The target, an AMMECR1 domain-containing protein from Colwelliaceae (possibly a single domain of it), has this sequence: MPALSCIELTTAEQQLAIDMVWLVLRESIKQQQLVMPAMPDCTVLQQQAGCFITLYVDEQLRGCIGTSVAEKPLWQNICTYSYNSAFKDYRFDPIKFAELKQLSFQISILSACSSIDNLGEQALVSELNAGVDGLVIEYQQHNALFLPSVWDALPKPEVFVAKLKVKAGLAEDYWHPDIKLFRFQTLLIKSAS
The binder, a 93-residue minibinder, starts from this parent sequence: MKEFESLEEFRRLIREFEEKARELVKLLDEGDEEEQMRVFRELRKLAFKLFDLIDRMEDPEEKAEAKKLFEDARKSVRKLFKVLRKRGWWIFF

In silico complex, binder last:
């Protein structure tokens, strides 16, 4: 089984990423706009990687925005998507200063995507490693992804794949040989632990 | 480029967003999950476009007004998310 390699961060480097999220949140509330910190003196955070930032207030989802596109340094994506998750998630109002007391978050850093041969839907279902794999589907203008955390809600691979198709705008029973498939894994950094 | 992308066009897109939100509310009674997801995706695309337009506004007064308009328009969508969350739709957010 091929291993996917996430960027590895030491405990100190993970804490630096956490501190950057807090800095962006606190300063952006004060300034009422995105406040980007200086580039950190940390080589691993300067590598290109996609990420998602998930915010919780009182243990309830409060925002989750990110990118799978690894075209910017990880630290820039962390900062941008901390702001976007707090202020530009249309499901929620912009975050308020008073909410910070009950706020926690997770940083999901995506590995590089690895192509999966399209040998049909059953083959994909059999190949997926539940609880571990993130999945990307691309077909014409129909694109979607599920992070590995989605397995908590959709533990059966058949359902996981069917719902990803729906997210992409395809019928649950649709399949075409030109569908492109990619897998990835995530390094999960939690604000409290 | 043009500041005209601006409140007049923004108000038109806000109305489109509100119409899609109302369409989704009607679809909740019909039980058609695929159609509900289609409208939800369209709402999400409109929302990102509206945020992008706000970011490009240079006049602080127009920008503040646009933010307020979009915050008000999102109230109906927030009520819908409580229903959609019970159906497990949080995974599409």
């Amino acid at each position: 089984m091929p291993a996917l390699s996430c960027i590895e961060l030491t405990t100190a480097e993970q804490q630096l990423a956490i501190d950057m999220v807090w800095l962006v949140l606190r300063e952006s509330i004060k300034q009422q706009q995105l406040v980007m910190p200086a580039m950190p003196d940390c080589t691993v955070l300067q590598q290109q990687a996609g990420c998602f930032i998930t915010l919780y207030v009182d243990e309830q989802l409060r925002g989750c925005i990110g990118t799978s596109v690894a075209e910017k340094p990880l630290w820039q994506n962390i900062c941008t998507y901390s702001y976007n998750s707090a202020f530009k998630d249309y499901r929620f109002d912009p975050i308020k200063f008073a909410e910070l007391k009950q706020l926690s978050f997770q940083i999901s850093i995506l590995s590089a995507c690895s192509s999966i041969d399209n040998l049909g839907e059953q083959a994909l279902v059999s190949e997926l490693n539940a609880g571990v794999d993130g999945l990307v589907i691309e077909y014409q203008q129909h694109n979607a992804l599920f992070l590995p955390s989605v397995w908590d809600a959709l533990p059966k691979p058949e359902v996981f794949v069917a719902k990803l198709k729906v997210k992409a705008g395809l019928a649950e029973d649709y399949w075409h040989p030109d569908i492109k498939l990619f897998r990835f894994q995530t390094l999960l950094i939690k604000s409290a632990s | 480029m043009k500041e005209f992308e601006s409140l007049e066009e923004f108000r038109r897109l806000i109305r489109e967003f509100e119409e899609k939100a109302r369409e989704l509310v009607k679809l909740l009674d019909e039980g058609d999950e695929e159609e509900q997801m289609r409208v939800f995706r369209e709402l999400r695309k409109l929302a990102f476009k509206l945020f992008d337009l706000i970011d490009r506004m240079e006049d602080p007064e127009e920008k503040a007004e646009a933010k307020k308009l979009f915050e008000d328009a999102r109230k109906s969508v927030r009520k819908l998310f409580k229903v959609l969350r019970k159906r497990g739709w949080w995974i599409f957010f």

The target site combines a nonpolar patch, including F146, V150, A153, L154 and V166, with a charged, aromatic loop running from D89 to P94. Target K88 and K163 add positive charge. Both chains have residues numbered 90 to 93, so watch whose residue is meant.

In the starting model, binder helix 2 lies across much of this site. Its E33 pairs with target K163, its D55 with target K88, and its F40, R44, A47 and F51 pack around target Y90. On helix 3, R74 and R78 reach the target's F92 and D93, while the C-terminal W90, I91 and F92 cover nonpolar surface.

Every structure and outcome here is a model's prediction, and experiments could disagree. Each mutant is compared with the current parent sequence, and replaces it only if predicted to bind better.

## Trial 1: E34D/E62V

It seems, from the modelling, that the E34D/E62V variant binds the target far less strongly than the parent sequence. In the parent, E34 on helix 2 packs against target A171, while E62 on helix 3 has no steady target contact. The model finds no reliable placement for the mutant, so its new contacts can't be read. Aspartate keeps the charge of glutamate but is shorter, so D34 may not reach as far. The parent stays as it was.

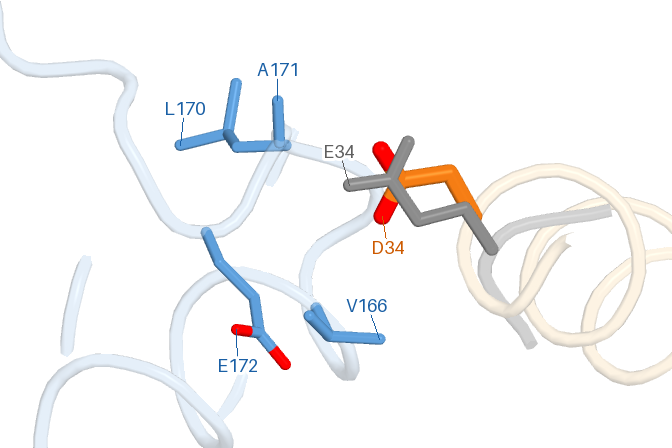
Close-up of E34D, with the variant laid onto the earlier design's pose: the old side chain is gray, the new one orange, and target residues V166, L170, A171 and E172 are blue. The close-ups each come from a single predicted structure, whose polar contacts are dashed; the discussion ignores those that don't recur across predictions.

## Trial 2: R78Q/F81I/F93I

What the R78Q/F81I/F93I variant is predicted to do to binding, relative to the parent sequence, is reduce it. In the parent, R78 on helix 3 forms a salt bridge with target D93, F81 packs on target Y90 and R91, and F93 in the C-terminal loop packs on target R91. The mutant has no dependable modelled pose. Glutamine is neutral, so the loss of the charge pair with D93 may contribute, though the three changes can't be separated. None is kept.

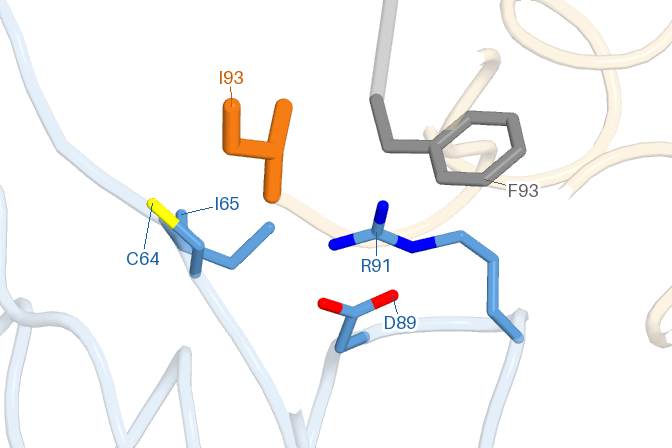
Close-up of F93I, with the variant laid onto the earlier design's pose and target residues C64, I65, D89 and R91 shown.

## Trial 3: E71V/R74E

With E71V/R74E, the predicted hold of the binder on the target loosens greatly. Both positions are on helix 3. In the parent, E71 packs on target P94, while R74 packs on target Y90 and its side chain hydrogen-bonds to the backbone of target F92. The model can't place this mutant with confidence. R74E reverses a charge, putting a negative group near the stretch that contains acidic D93, which may be unfavorable. Neither change is carried forward.

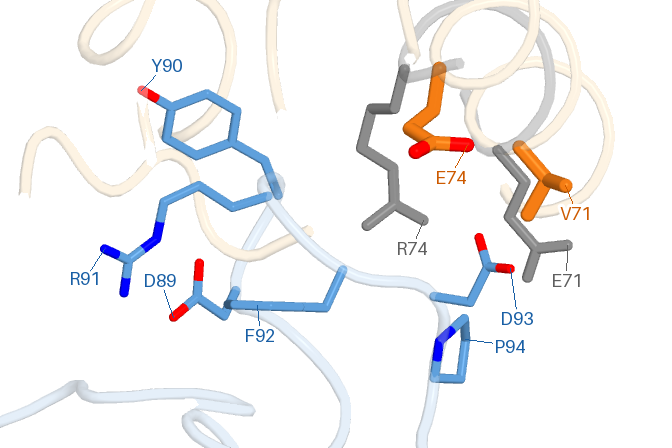
Close-up of E71V and R74E, with the variant laid onto the earlier design's pose and target residues D89 to P94 shown.

## Trial 4: K26R/R41S/L50A

For the binder carrying K26R/R41S/L50A, the association with the target is predicted to be favored over the parent sequence. K26 and L50 have no steady target contact before or after the change. R41 on helix 2 packs on target A168, and S41 gives that contact up. Elsewhere, the side chain of R85 gains a hydrogen bond to the backbone of target L61, while E71 loses its packing on P94 and F92 its packing on K167. This mixed balance doesn't really explain the gain. All three changes enter the new parent sequence.

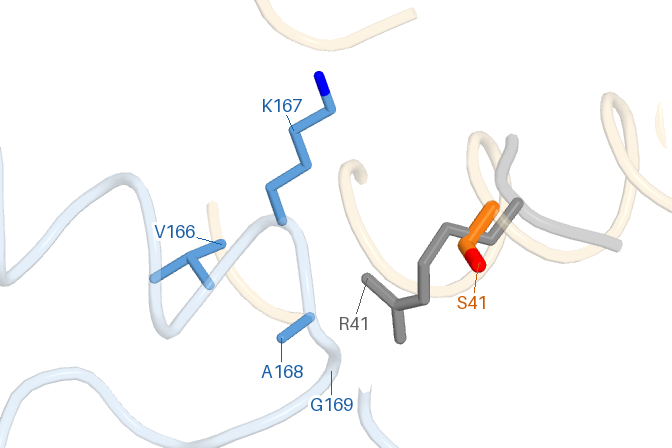
Close-up of R41S, with target residues V166, K167, A168 and G169 shown.

## Trial 5: E33V/R44L/E71I

It seems, on the model's evidence, that the E33V/R44L/E71I variant binds the target far less strongly than the parent sequence. E33 forms a salt bridge with target K163, though it also sits near the like charge of E172. R44 packs on target Y90, and E71 currently has no steady contact. No trustworthy pose emerges for the mutant. Valine has no charge to offer K163, which may be part of the loss. The trial 4 mutant remains the parent.

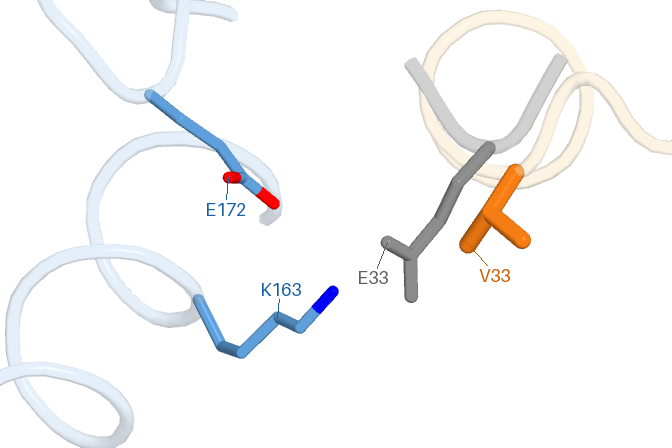
Close-up of E33V, with the variant laid onto the earlier design's pose and target residues K163 and E172 shown.

## Trial 6: F17Q/E33Y/E34R

What the F17Q/E33Y/E34R variant does to predicted binding, relative to the parent sequence, is reduce it. This time the new contacts are visible. F17 on helix 1 packs on target Y90, but Q17 finds no steady contact. E33 loses its salt bridge with K163, and Y33 packs on target V166 instead. E34 packs on A171 and hydrogen-bonds through its side chain to the backbone of E172; R34 does neither. R85 also loses its hydrogen bonds to Q60 and L61, while F40 gains packing on Y90. As with V33, the missing charge at position 33 may matter. These changes are dropped.

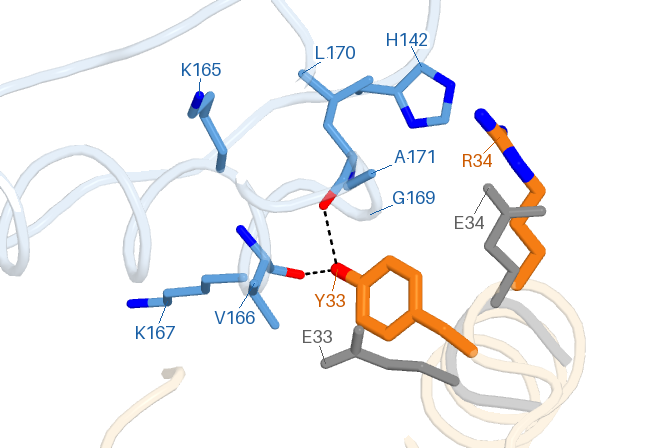
Close-up of E33Y and E34R, with the old binder laid onto the new pose and target residues H142, K165, V166, K167, G169, L170 and A171 shown.

## Trial 7: R74A/F92L

With R74A/F92L, the predicted hold of the binder on the target tightens greatly. R74 gives up its packing on target Y90 and its hydrogen bond to the backbone of F92; A74 only grazes Y90. In the C-terminal loop, F92 packs on target F146, whereas L92 packs on K163. Around them, F70 gains packing on Y90, E71 regains P94, and the R78 side chain gains a hydrogen bond to the backbone of Y90, while F51 loses Y90. The smaller A74 may leave room for neighbors to settle around Y90. Both changes join the parent sequence, and neither can be credited alone.

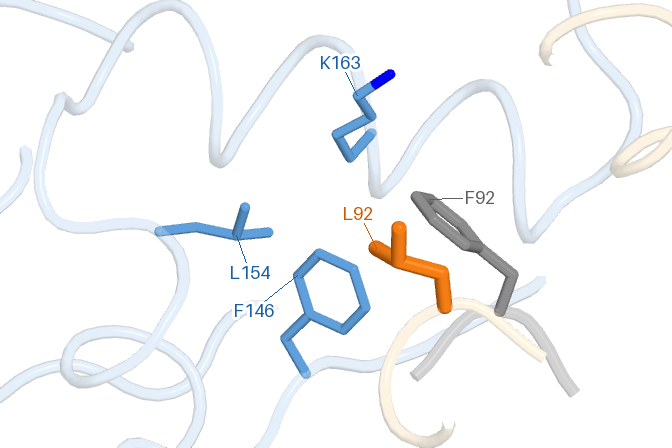
Close-up of F92L, with target residues F146, L154 and K163 shown.

## Trial 8: E71F/R78H/L92D

For the binder carrying E71F/R78H/L92D, the association with the target is predicted to be disfavored relative to the parent sequence. The binder now adopts a different pose. E71, which packs on P94 despite the like charge of nearby D93, becomes F71, packing on target K167, A168 and G169. R78 had a salt bridge with D93 and side-chain hydrogen bonds to the backbone of Y90 and F92; H78 has no steady contact. L92 packs on K163, while D92 hardly meets K167. Losing the arginine's contacts with the loop is a likely cost. The parent is unchanged.

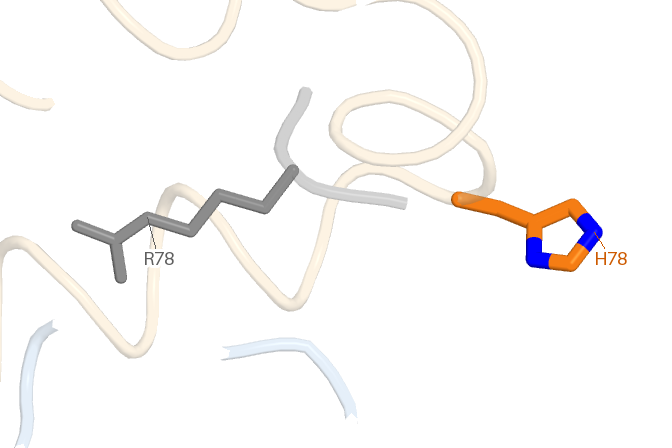
Close-up of R78H, with the old binder laid onto the new pose; no target residue is close enough to be drawn.

## Trial 9: R44T/K86F

It seems, according to the model, that the R44T/K86F variant binds the target far less strongly than the parent sequence. R44 on helix 2 packs on target Y90, and its side chain hydrogen-bonds to the backbone of K167. K86 on helix 3 makes only slight contact with target Q60. The mutant's placement is too uncertain to interpret. Threonine is much shorter than arginine, so it may be unable to span both contacts. Neither change is kept.

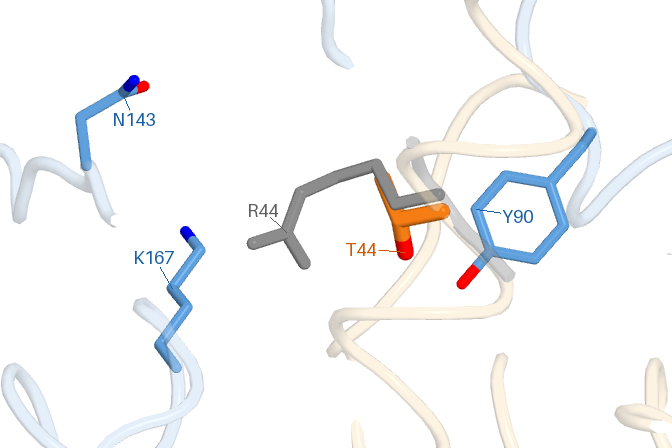
Close-up of R44T, with the variant laid onto the earlier design's pose and target residues Y90, N143 and K167 shown.

## Trial 10: R44M/K45H/L92Y

What the R44M/K45H/L92Y variant is predicted to do to binding, relative to the parent sequence, is reduce it sharply. R44 holds target Y90 and the backbone of K167, K45 hydrogen-bonds through its side chain to the backbone of target Q141, and L92 packs on K163. The model settles on no clear pose. Methionine is long but uncharged and a poor hydrogen-bonding group, so it may not replace R44. The parent carries on unaltered.

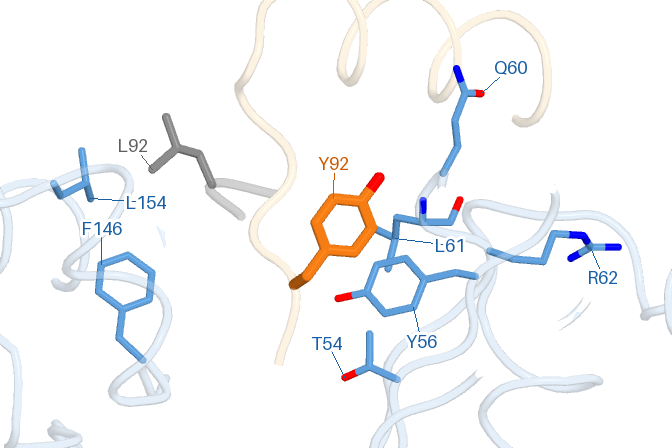
Close-up of L92Y, with the variant laid onto the earlier design's pose and target residues T54, Y56, Q60, L61, R62, F146 and L154 shown.

## Trial 11: F51M/E71P/R78Y

With F51M/E71P/R78Y, the predicted hold of the binder on the target loosens greatly. In the parent, F51 packs on target K88, E71 on P94, and R78 engages the loop from Y90 to D93. The mutant's contacts can't be judged, because its pose is unreliable. Tyrosine, like the glutamine and histidine tried before it, lacks arginine's full positive charge for D93, a plausible part of the loss. All three changes are set aside.

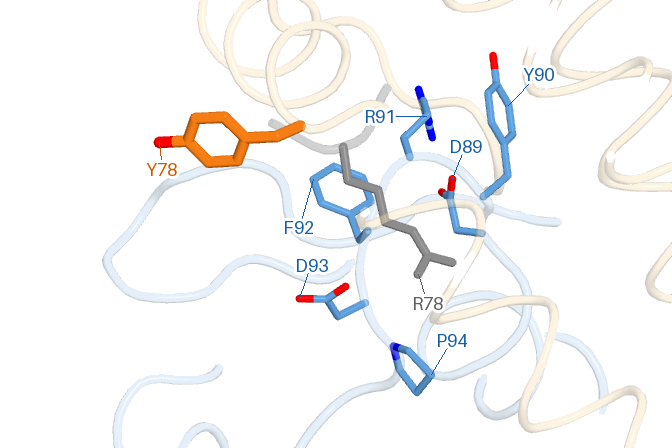
Close-up of R78Y, with the variant laid onto the earlier design's pose and target residues D89 to P94 shown.

## Trial 12: E34Y/K45V/F81Q

For the binder carrying E34Y/K45V/F81Q, the association with the target is predicted to be strongly disfavored relative to the parent sequence. E34 packs on target A171 and E172 and hydrogen-bonds to the backbone of E172. K45 hydrogen-bonds to the backbone of Q141, and F81 packs on target R91 and F92. Again, no pose can be trusted. Glutamine, like the earlier isoleucine, lacks the aromatic ring of F81, which may weaken packing here. The parent stands.

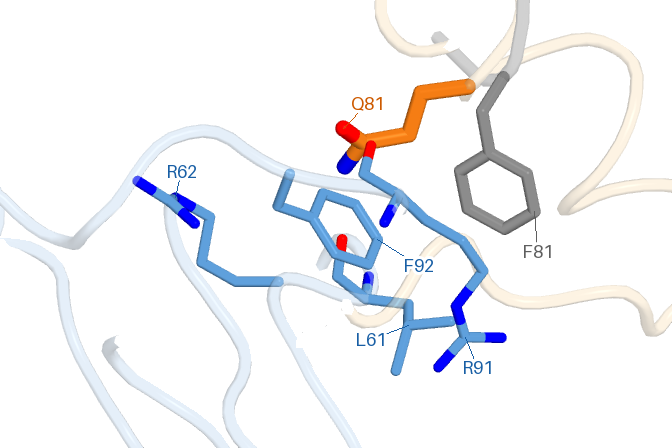
Close-up of F81Q, with the variant laid onto the earlier design's pose and target residues L61, R62, R91 and F92 shown.

## Trial 13: F51D/R85K/I91W

It seems, in the computed comparison, that the F51D/R85K/I91W variant binds the target far less strongly than the parent sequence. F51 packs on K88, but D51 hardly touches it despite the opposite charge. R85 packs on target Q60 and hydrogen-bonds to it and to the backbone of L61; K85 keeps only faint contact with both. I91 lightly touches a nonpolar patch around F146 and V150, whereas W91 shifts to target R91, packing on it and hydrogen-bonding through its own backbone. Elsewhere, E71 loses P94. Lysine keeps the charge of R85 but apparently not its hydrogen bonds, a possible cause. No change is retained.

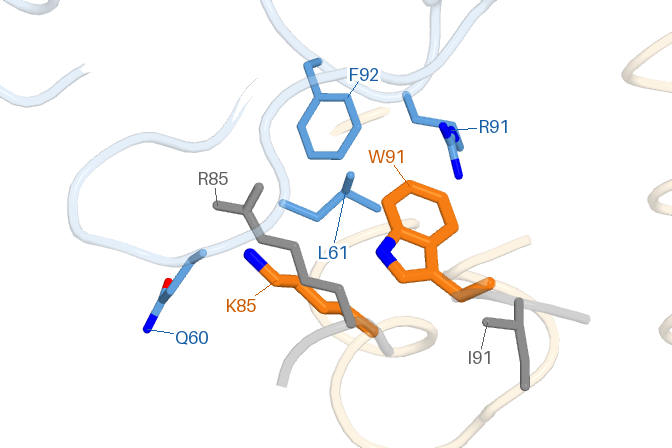
Close-up of R85K and I91W, with the old binder laid onto the new pose and target residues Q60, L61, R91 and F92 shown.

## Trial 14: R38M/F51W/S76P

What the R38M/F51W/S76P variant does to predicted binding, relative to the parent sequence, is improve it. R38 on helix 2 packs on target G169, while M38 packs on L170 and A171. W51 keeps the packing on K88 that F51 had, and position 76 has no steady contact either way. E34 gains packing on V166 and L92 on L154, though R85 loses its hydrogen bond to Q60. Nonpolar methionine suits nonpolar L170 and A171, which may help. All three changes enter the parent sequence together.

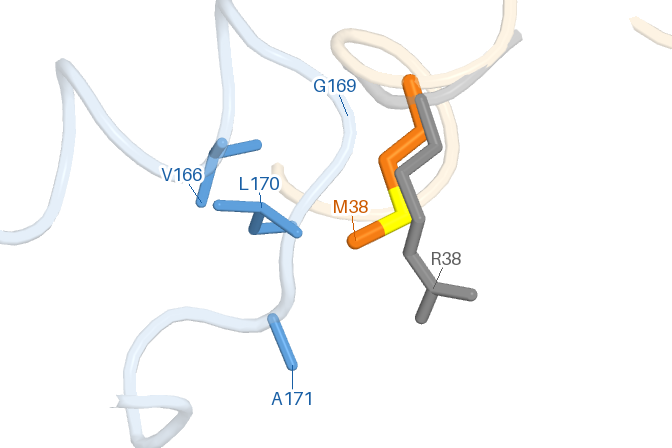
Close-up of R38M, with target residues V166, G169, L170 and A171 shown.

## Trial 15: F17I/F81Q

With F17I/F81Q, the predicted hold of the binder on the target loosens greatly. F17 packs on target Y90, and F81 on R91 and F92. The model offers no firm pose for the mutant. Isoleucine is nonpolar but not aromatic, so the loss of the ring facing Y90 may matter. The parent keeps both phenylalanines.

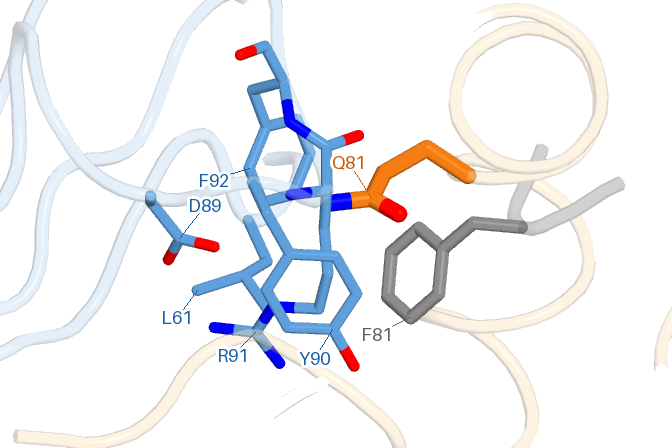
Close-up of F81Q, with the variant laid onto the earlier design's pose and target residues L61, D89, Y90, R91 and F92 shown.

## What this target wants from a binder

The best design overall is the trial 14 mutant, predicted to bind far better than the starting design: MKEFESLEEFRRLIREFEEKARELVRLLDEGDEEEQMMVFSELRKLAFKAWDLIDRMEDPEEKAEAKKLFEDAAKPVRKLFKVLRKRGWWILF

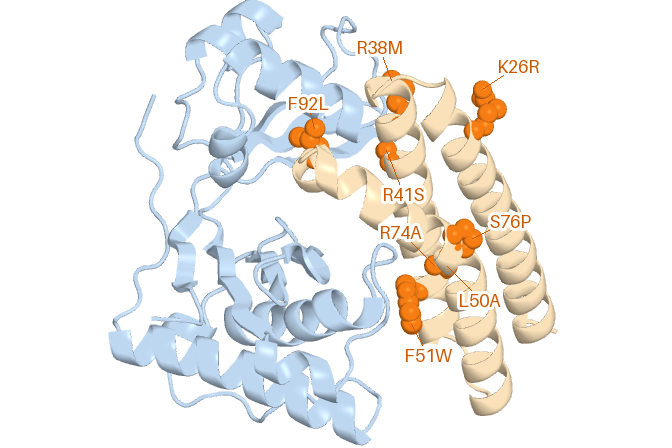
The whole final complex, with the target pale blue, the binder pale orange, and the side chains that differ from the start as orange spheres.

Every mutant combined changes, so these lessons describe what the predictions favor, not proven effects of single residues.

Around target Y90, they favor aromatic F17 and arginine R44; every replacement tried at either position came in a weaker mutant. Small A74 fits the best designs, whereas E74 appeared in a much weaker one. Along the target's loop, R78 looks valuable for its charge near D93 and its hydrogen bonds to the backbone, and F81 for its aromatic packing.

On helix 2, acidic E33 suits K163, and E34 suits the backbone of E172. Nonpolar M38 is favored beside L170 and A171. At position 51, a large aromatic over K88 looks better than methionine or aspartate. R85 seems preferable to lysine near L61, and leucine at 92 is favored over phenylalanine, tyrosine or aspartate.

The changes to avoid are those that strip charge from E33 or R78, or the ring from F17 or F81. E71 is less clear: its replacements all fell in weaker mutants, yet it sits near like-charged D93.